# Substitutions in a helical minibinder against PncC

A loop phenylalanine offers its aromatic ring at one edge of a largely helical, glutamate-rich site on the target, the nicotinamide-nucleotide amidohydrolase PncC. A 79-residue minibinder was modelled against this site. All structures and outcomes here were computed by prediction, and none was measured.

Target sequence: MDSRDVELAQQVGLLLLNQGLSLTTAESCTGGAIAALITEIAGSAQWFDRGFITYSNASKEELLGVSHELITHYGAVSEEVVKAMTEGALFHSKANWAIAVSGIAGPTGGTEQKPVGTVCIAWQTRHQFSEAQTYHFDGNRQQVRHATARYALQGLISRLDN

Starting binder: MSEEEKEKLKEEYREQIRFLIEQDDKYKAQKSKLEKLAEAHPEYRKLLKKEIDKIAMIQYNLLREMQFLQTLIKELNRQ

The two are predicted to dock like this:
């Protein structure tokens, strides 16, 4: 984590606090790195509710209620599954916003359709449809995970500003 | 309810989830087509955005229904 990561997390916290909102996360490929970055911020308990680490498909099903059939049909690294992850994270929390991430950090696990570096990120405010985007990040496993965390926070900032 | 009856009901819910996924695929394709049109015709972007958002809301409702059915399956597993 560098100073830019801390600044992003601080900005998220300021925006959420100013609007009286709270955040939950659902992380697969990042393994909890987003929640770790968030909790580096003193006072983050005022705006961060909880993080779900749903690394396995079974945990997405069991903890977040993502259907087995959805994962089988679209794959765990898909916009449809990260949208289901944000809906599940909101359902199992009292947070106002959810972020979900799922991707192929590598060095293995890629396909031609979804090469290593493919990451889906979703953002959802409670009672609204989820928005998701697919990214193709360069670099090794750690760089892909790091970029995922940064883009997840930046995407939340963009949505909180508008 | 017997184990056999529970298993039959869970399979009915899974079949319904598979049907909802098929519908989601159709809406995904419709939404993609409209997104391409909006990109090609900026003068219609506001109108097309309105239609895209209607489809996104339909897809959201399909997702909520799938997750509700998954809750019913989980409850039958706990019994």
């Amino acid at each position: 984590m560098d100073s830019r990561d801390v600044e992003l997390a601080q900005q998220v916290g300021l925006l959420l606090l100013n609007q009286g909102l709270s955040l939950t996360t659902a992380e697969s490929c990042t393994g909890g790195a987003i929640a770790a970055l968030i909790t580096e911020i003193a006072g983050s308990a005022q705006w961060f509710d909880r993080g779900f680490i749903t690394y396995s498909n079974a945990s997405k099903e069991e903890l977040l209620g993502v259907s087995h059939e959805l994962i089988t049909h679209y794959g765990a690294v898909s916009e449809e599954v990260v949208k289901a992850m944000t809906e599940g994270a909101l359902f199992h929390s009292k947070a106002n916003w959810a972020i979900a991430v799922s991707g192929i950090a590598g060095p293995t696990g890629g396909t031609e359709q979804k090469p290593v570096g493919t990451v889906c990120i979703a953002w959802q405010t409670r009672h609204q449809f989820s928005e998701a985007q697919t990214y193709h990040f360069d670099g090794n496993r750690q760089q892909v995970r790091h970029a995922t965390a940064r883009y997840a926070l930046q995407g939340l900032i963009s949505r909180l500003d508008n | 309810m017997s184990e056999e009856e529970k298993e039959k009901l869970k399979e009915e819910y899974r079949e319904q989830i598979r049907f909802l996924i098929e519908q989601d695929d159709k809406y995904k394709a419709q939404k993609s087509k409209l997104e391409k049109l909006a990109e090609a015709h900026p003068e219609y972007r506001k109108l097309l955005k309105k239609e895209i958002d209607k489809i996104a809301m339909i897809q959201y409702n399909l997702l909520r229904e799938m997750q509700f059915l998954q809750t019913l399956i989980k409850e039958l597993n706990r019994q």

Binder helix 1 lay along target E69, H73, Y74 and E80, while helix 2 ran from target F129 past E87 to G65. Each step altered the running best, the top-ranked binder up to that point.

## Step 1: K28E + A56G + R64F

In the starting binder, K28 formed a salt bridge with target E80, A56 touched target F129, and R64 lay against target E87. The triple variant ranked far worse and could not be placed reliably. Charge repulsion at E80, a helix loosened by glycine and the loss of a positive charge beside E87 may each have contributed.

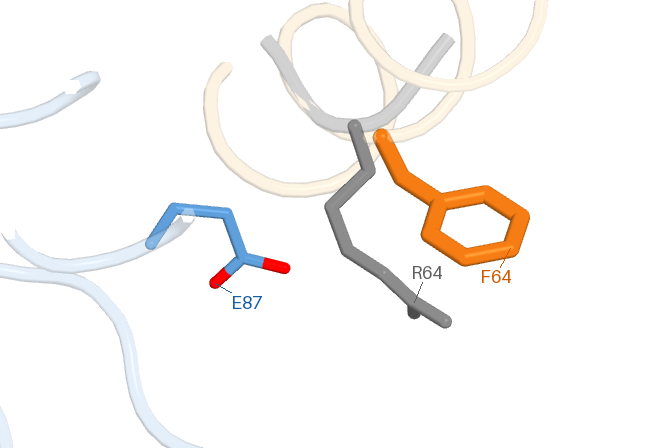
R64F laid onto the earlier pose, with the old side chain gray, the new one orange and target E87 blue. These views use one predicted model apiece and draw its polar contacts as dashes; the description keeps to bonds found in a majority of the models.

## Step 2: Y60F

Y60, on helix 2, rested against target Q128 and F129. Removing its hydroxyl decreased predicted affinity. F60 kept both contacts and also touched target E87, so a purely nonpolar ring may have been a poor neighbour for that carboxylate.

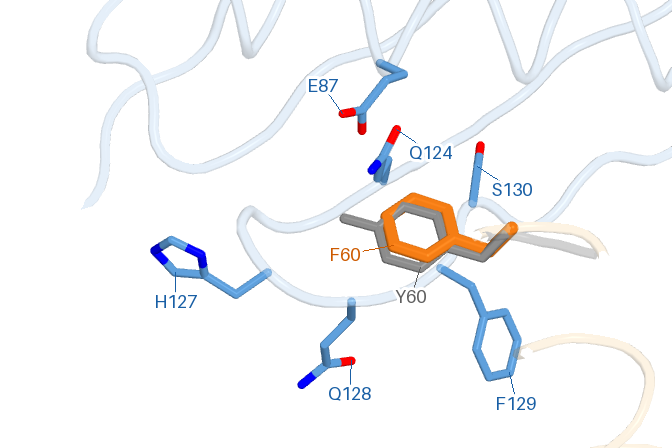
Y60F beside target E87, Q128 and F129.

## Step 3: Q70D

Farther along helix 2, Q70 contacted target G65 and S67. The aspartate variant was predicted to bind better and became the running best. D70 touched only G65, while binder K74 gained a hydrogen bond to the backbone of target E61, and contacts with target K83 and A84 were lost. The benefit may have come from a small shift of the helix.

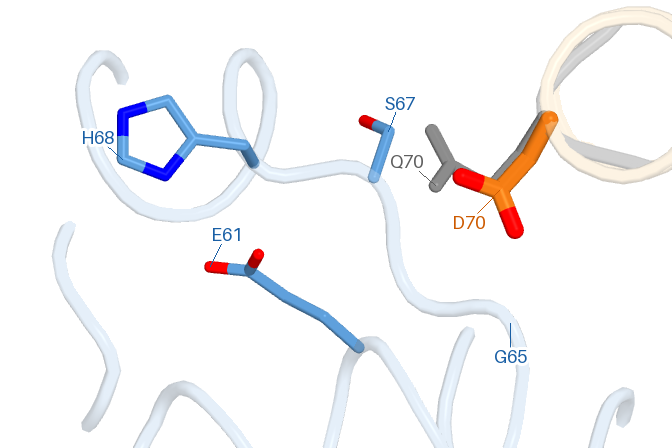
Q70D near target E61, G65 and S67.

## Step 4: I21A + D25K + D70H

Binder I21 nestled among target E69, L70, H73 and Y74, D25 hydrogen-bonded to target Y74, and D70 touched target G65. Replacing all three was expected to reduce affinity sharply. No dependable pose emerged. Alanine probably left a gap and lysine could not accept a hydrogen bond, but the individual effects were not separable.

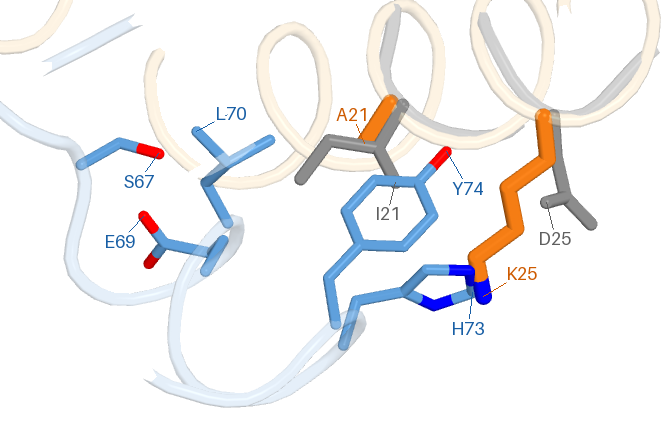
I21A and D25K laid onto the earlier pose, facing target E69, L70, H73 and Y74.

## Step 5: Y60S

In the running best, Y60 touched target E87, Q128 and F129. Serine left predicted affinity about the same and was not adopted here. S60 hydrogen-bonded to E87 and still touched F129, while binder M57 reached Q128 and binder L63 reached target L70 and K83. Set beside Y60F, this suggested that a hydroxyl mattered more than a ring.

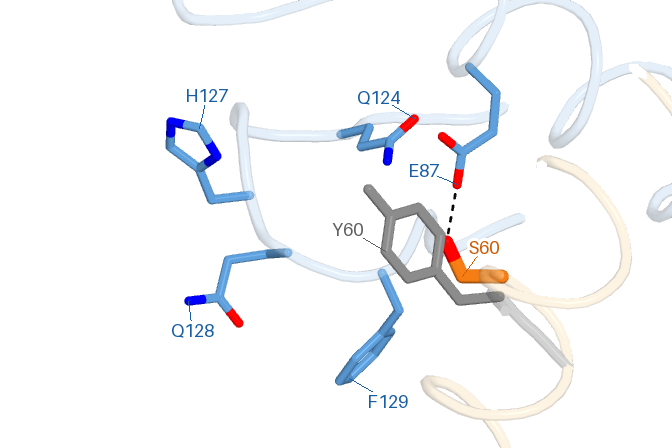
Y60S with target E87, Q128 and F129.

## Step 6: D24Y

On helix 1, D24 hydrogen-bonded to target Y74 but sat near the like charge of target E80. The tyrosine variant ranked about level with the running best, which stayed in place. Y24 lay against both residues, perhaps trading a hydrogen bond for packing and less repulsion.

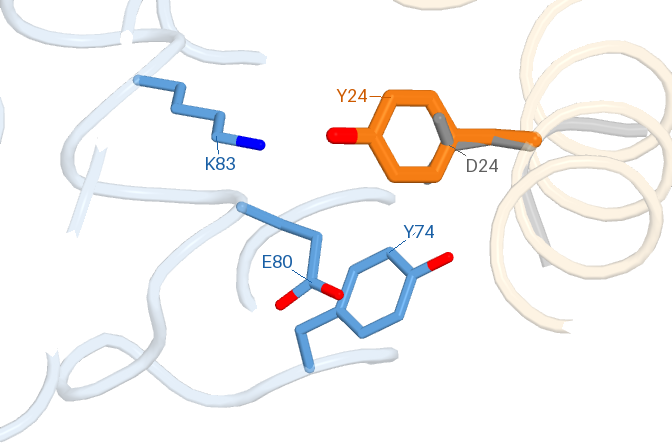
D24Y beside target Y74, E80 and K83.

## Step 7: Q67V

Q67, on helix 2, only grazed target L64, G65, E87, G88 and F91. With valine, predicted affinity fell steeply, and the binder had no trustworthy placement. Valine's modest helix propensity might have played a part, but there were no contacts to explain the result.

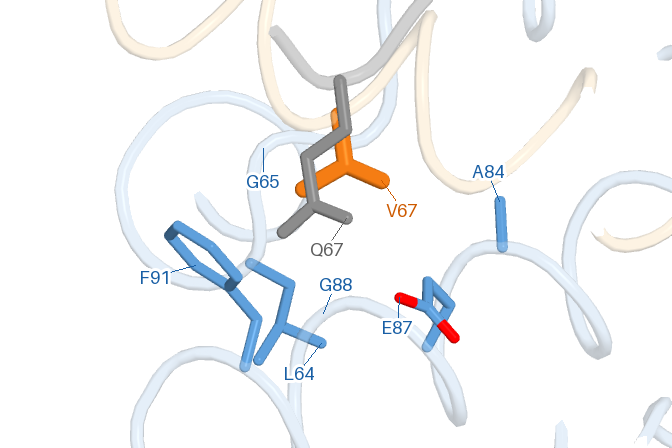
Q67V amid target G65, E87, G88 and F91.

## Step 8: D53Y

Early in helix 2, D53 leaned on target F129. The tyrosine variant was predicted to bind more weakly. Y53 still touched F129, so the contacts did not explain the decline, and pairing two aromatic residues brought no evident reward.

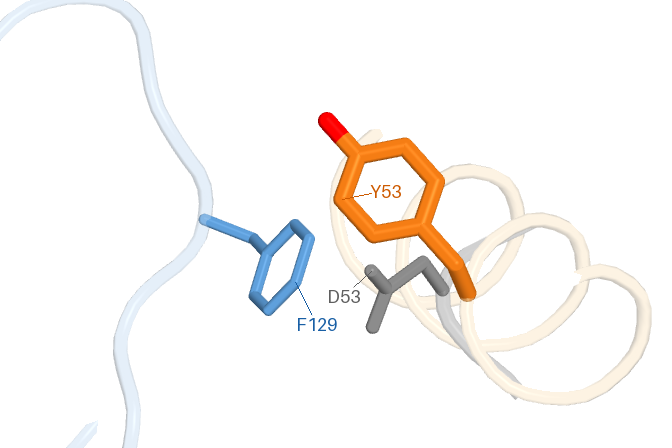
D53Y next to target F129.

## Step 9: R14Y + D24R + Q67M

Binder R14 touched target E69, D24 hydrogen-bonded to target Y74, and Q67 skimmed the surface around target G88. This combination ranked far worse, with no convincing pose. Although arginine might have suited nearby target E80, any such gain was apparently outweighed, and no single substitution could be blamed.

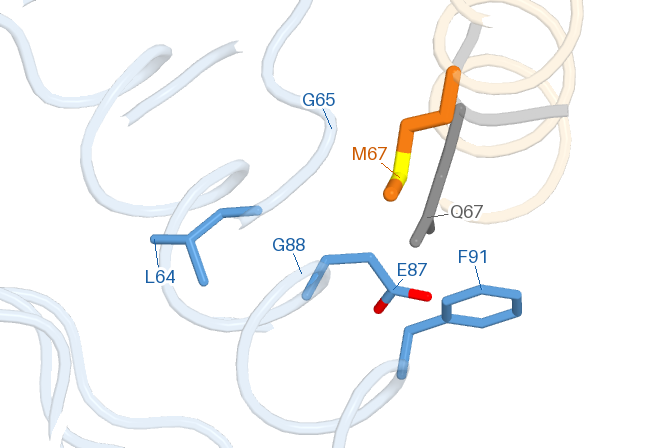
Q67M near target G65, G88 and F91.

## Step 10: D53P

Proline replaced D53, the helix 2 neighbour of target F129. Predicted affinity decreased. P53 preserved the contact, but proline lacks the amide hydrogen used in helical hydrogen bonds. Since tyrosine also ranked worse, losing the aspartate itself may have mattered too.

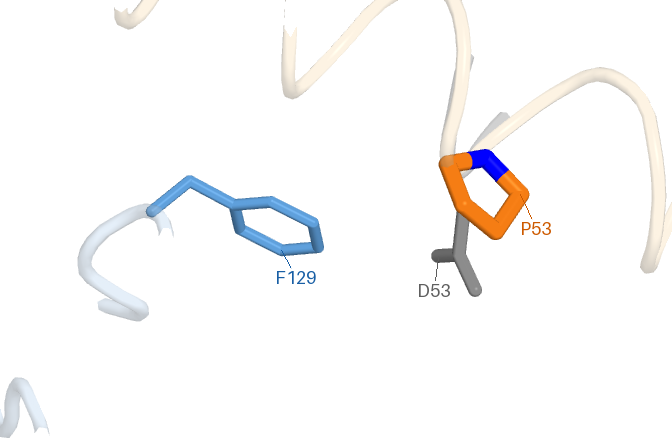
D53P alongside target F129.

## Step 11: Q67H

Histidine took the place of Q67, which brushed the target surface around G65 and F91. The variant ranked worse. H67 hydrogen-bonded to the G65 backbone and pressed against F91, but binder M57 lost target F129 and binder Y60 lost target E87. A local gain seemed to cost packing elsewhere along the helix.

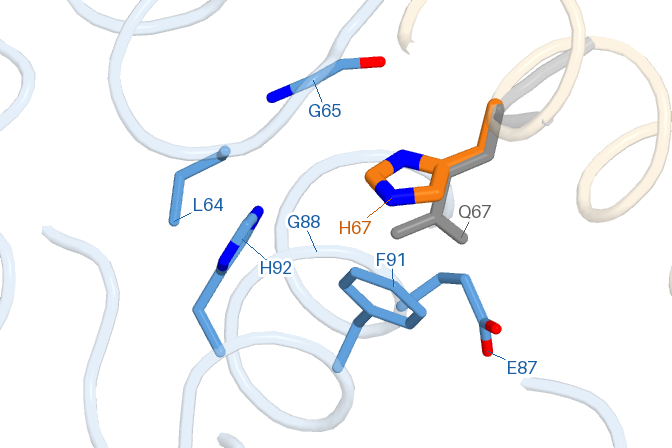
Q67H with target G65, E87, F91 and H92.

## Step 12: D24Y + Y60S + Q67V

Binder D24 hydrogen-bonded to target Y74, Y60 contacted target E87, Q128 and F129, and Q67 sat loosely by target G88. Together, the substitutions were expected to enhance affinity, and all three joined Q70D in the running best.

Y24 lay against target Y74 and E80, S60 hydrogen-bonded to E87, and V67 fitted against target G65, G88 and F91. Binder M57 and L63 gained the contacts seen in step 5. Singly, two of these substitutions had been neutral and Q67V strongly unfavorable, so their effects were not additive. Perhaps the smaller residue at 60 let helix 2 settle close enough for valine to reach the flat patch left by the glycines.

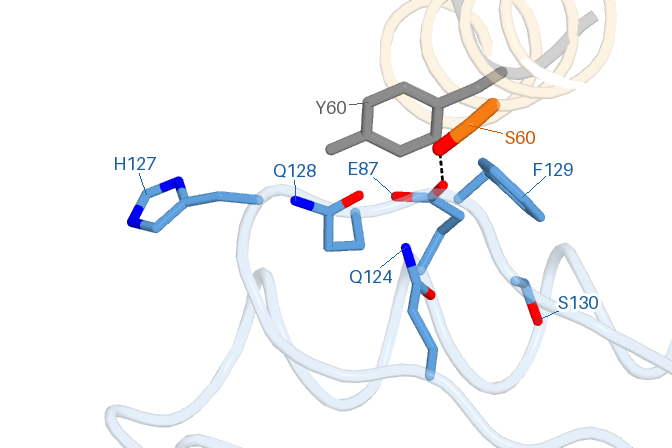
Y60S in the combined variant, beside target E87, Q128 and F129.

## Step 13: K74N

Near the end of helix 2, K74 now rested on target E62. The asparagine variant was predicted to bind more tightly and was carried forward. N74 hydrogen-bonded to the backbone of target E61, although binder D70 came near the like charge of target E69. A short amide may make this bond with less loss of freedom than a flexible lysine.

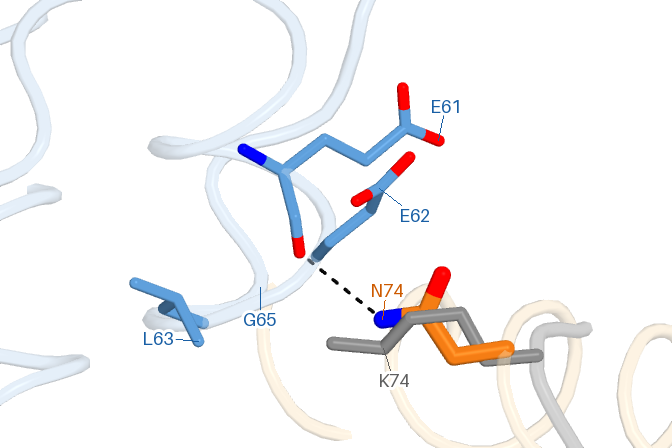
K74N near target E61, E62 and G65.

## Step 14: D25Q

On helix 1, D25 hydrogen-bonded to both target H73 and Y74. Glutamine caused a large decrease in predicted affinity and left the binder's position uncertain. The longer, neutral side chain probably could not reproduce the carboxylate's interactions.

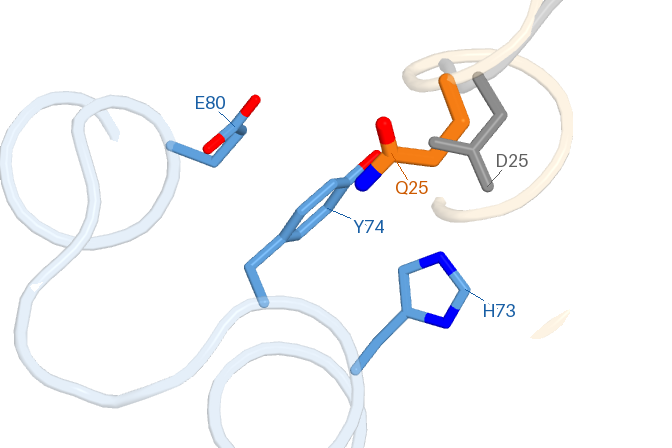
D25Q laid onto the earlier pose, by target H73, Y74 and E80.

## Step 15: R14I + D53V + A56I

Binder R14 contacted target E69, while D53 and A56 both touched target F129. The more hydrophobic variant was predicted to bind worse. I14 and I56 kept their partners, but V53 made no lasting contact, and binder R18 lost its salt bridge to E69. Either loss could have contributed.

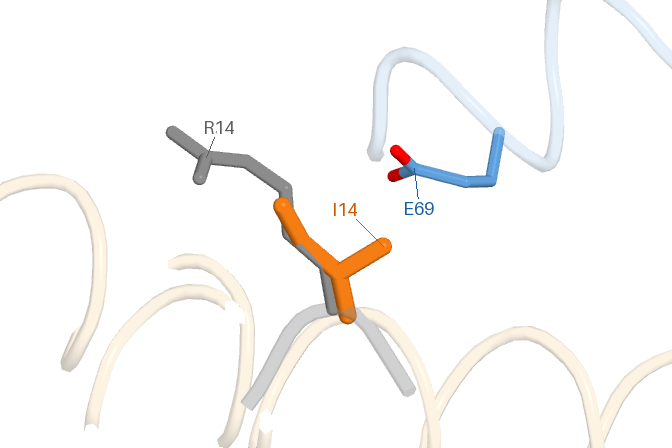
R14I beside target E69.

## Step 16: I17K

I17, on helix 1, sat against target S67. The lysine variant ranked far worse. K17 formed a salt bridge with target E69, but binder R14 and R18 lost their hold on that residue, and binder R64 stopped packing against target E87. The new charge seemed to compete for a glutamate that already had partners.

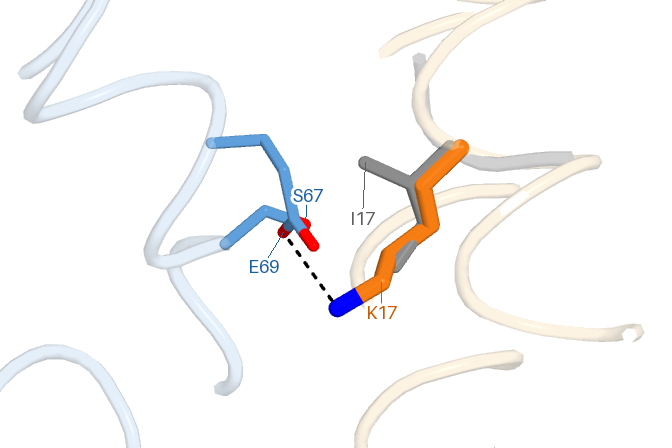
I17K with target S67 and E69.

## Step 17: K31W + V67D + N74R

Binder K31 lay near the like charge of target K83, V67 covered target G65, G88 and F91, and N74 bonded to the backbone of target E61. Predicted affinity dropped greatly. W31 found no steady partner, R74 kept the backbone bond, and D67 retained only G65. Putting a charge against a nonpolar patch was a plausible cause, though it was not tested alone.

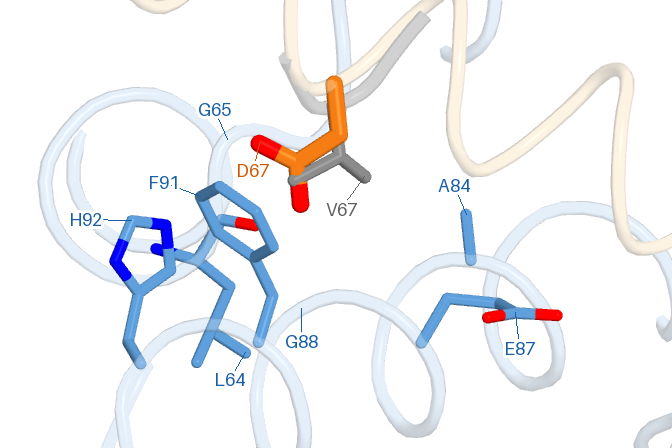
V67D amid target G65, E87, G88 and F91.

## Step 18: F68V

F68, on helix 2, leaned against target F91. Valine left predicted affinity essentially unchanged and was not kept. V68 still reached F91, suggesting that this contact did not require an aromatic ring.

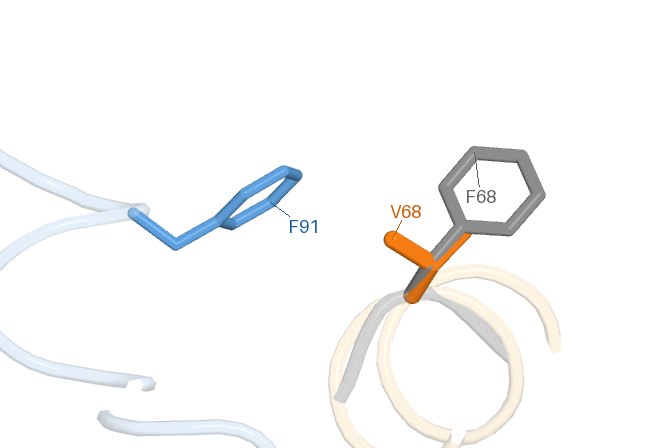
F68V next to target F91.

## The resulting design

The overall best was the step 13 design, carrying D24Y + Y60S + Q67V + Q70D + K74N. It ranked far better than the start, and its interface was predicted with confidence.

Final binder: MSEEEKEKLKEEYREQIRFLIEQYDKYKAQKSKLEKLAEAHPEYRKLLKKEIDKIAMIQSNLLREMVFLDTLINELNRQ

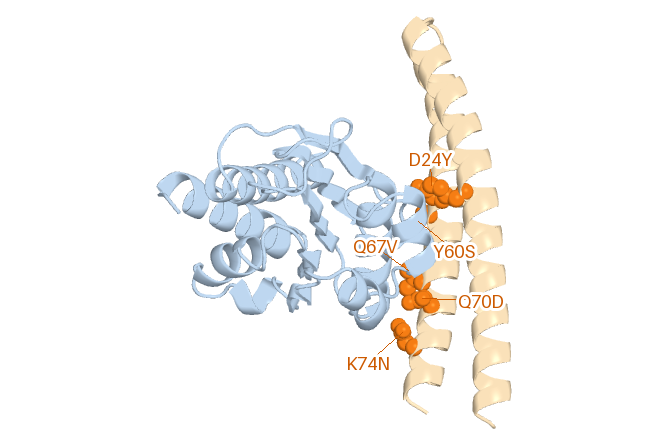
The final complex, with the target pale blue, the binder pale orange and side chains that differ from the start as orange spheres.

## What this target wants from a binder

On helix 1, the predictions favored aspartate at 25, hydrogen-bonding to target H73 and Y74, and isoleucine over lysine at 17. Binder I21 supplied nonpolar packing, R14 and R18 engaged target E69, and K28 paired with target E80, though none of these was tested alone.

On helix 2, they favored aspartate at 53 beside target F129, aspartate at 70 by target G65, and asparagine at 74 for the backbone of target E61. A small hydroxyl side chain at 60 suited target E87, and valine at 67 suited target G65, G88 and F91, but the gain appeared only when both came together with tyrosine at 24. Position 68 accepted either phenylalanine or valine.

The predictions argued against glutamine at 25, another positive charge at 17, tyrosine or proline at 53, phenylalanine at 60, and histidine or, less certainly, aspartate at 67. They also favored judging substitutions in context, since valine at 67 ranked far worse alone yet belonged to the best design.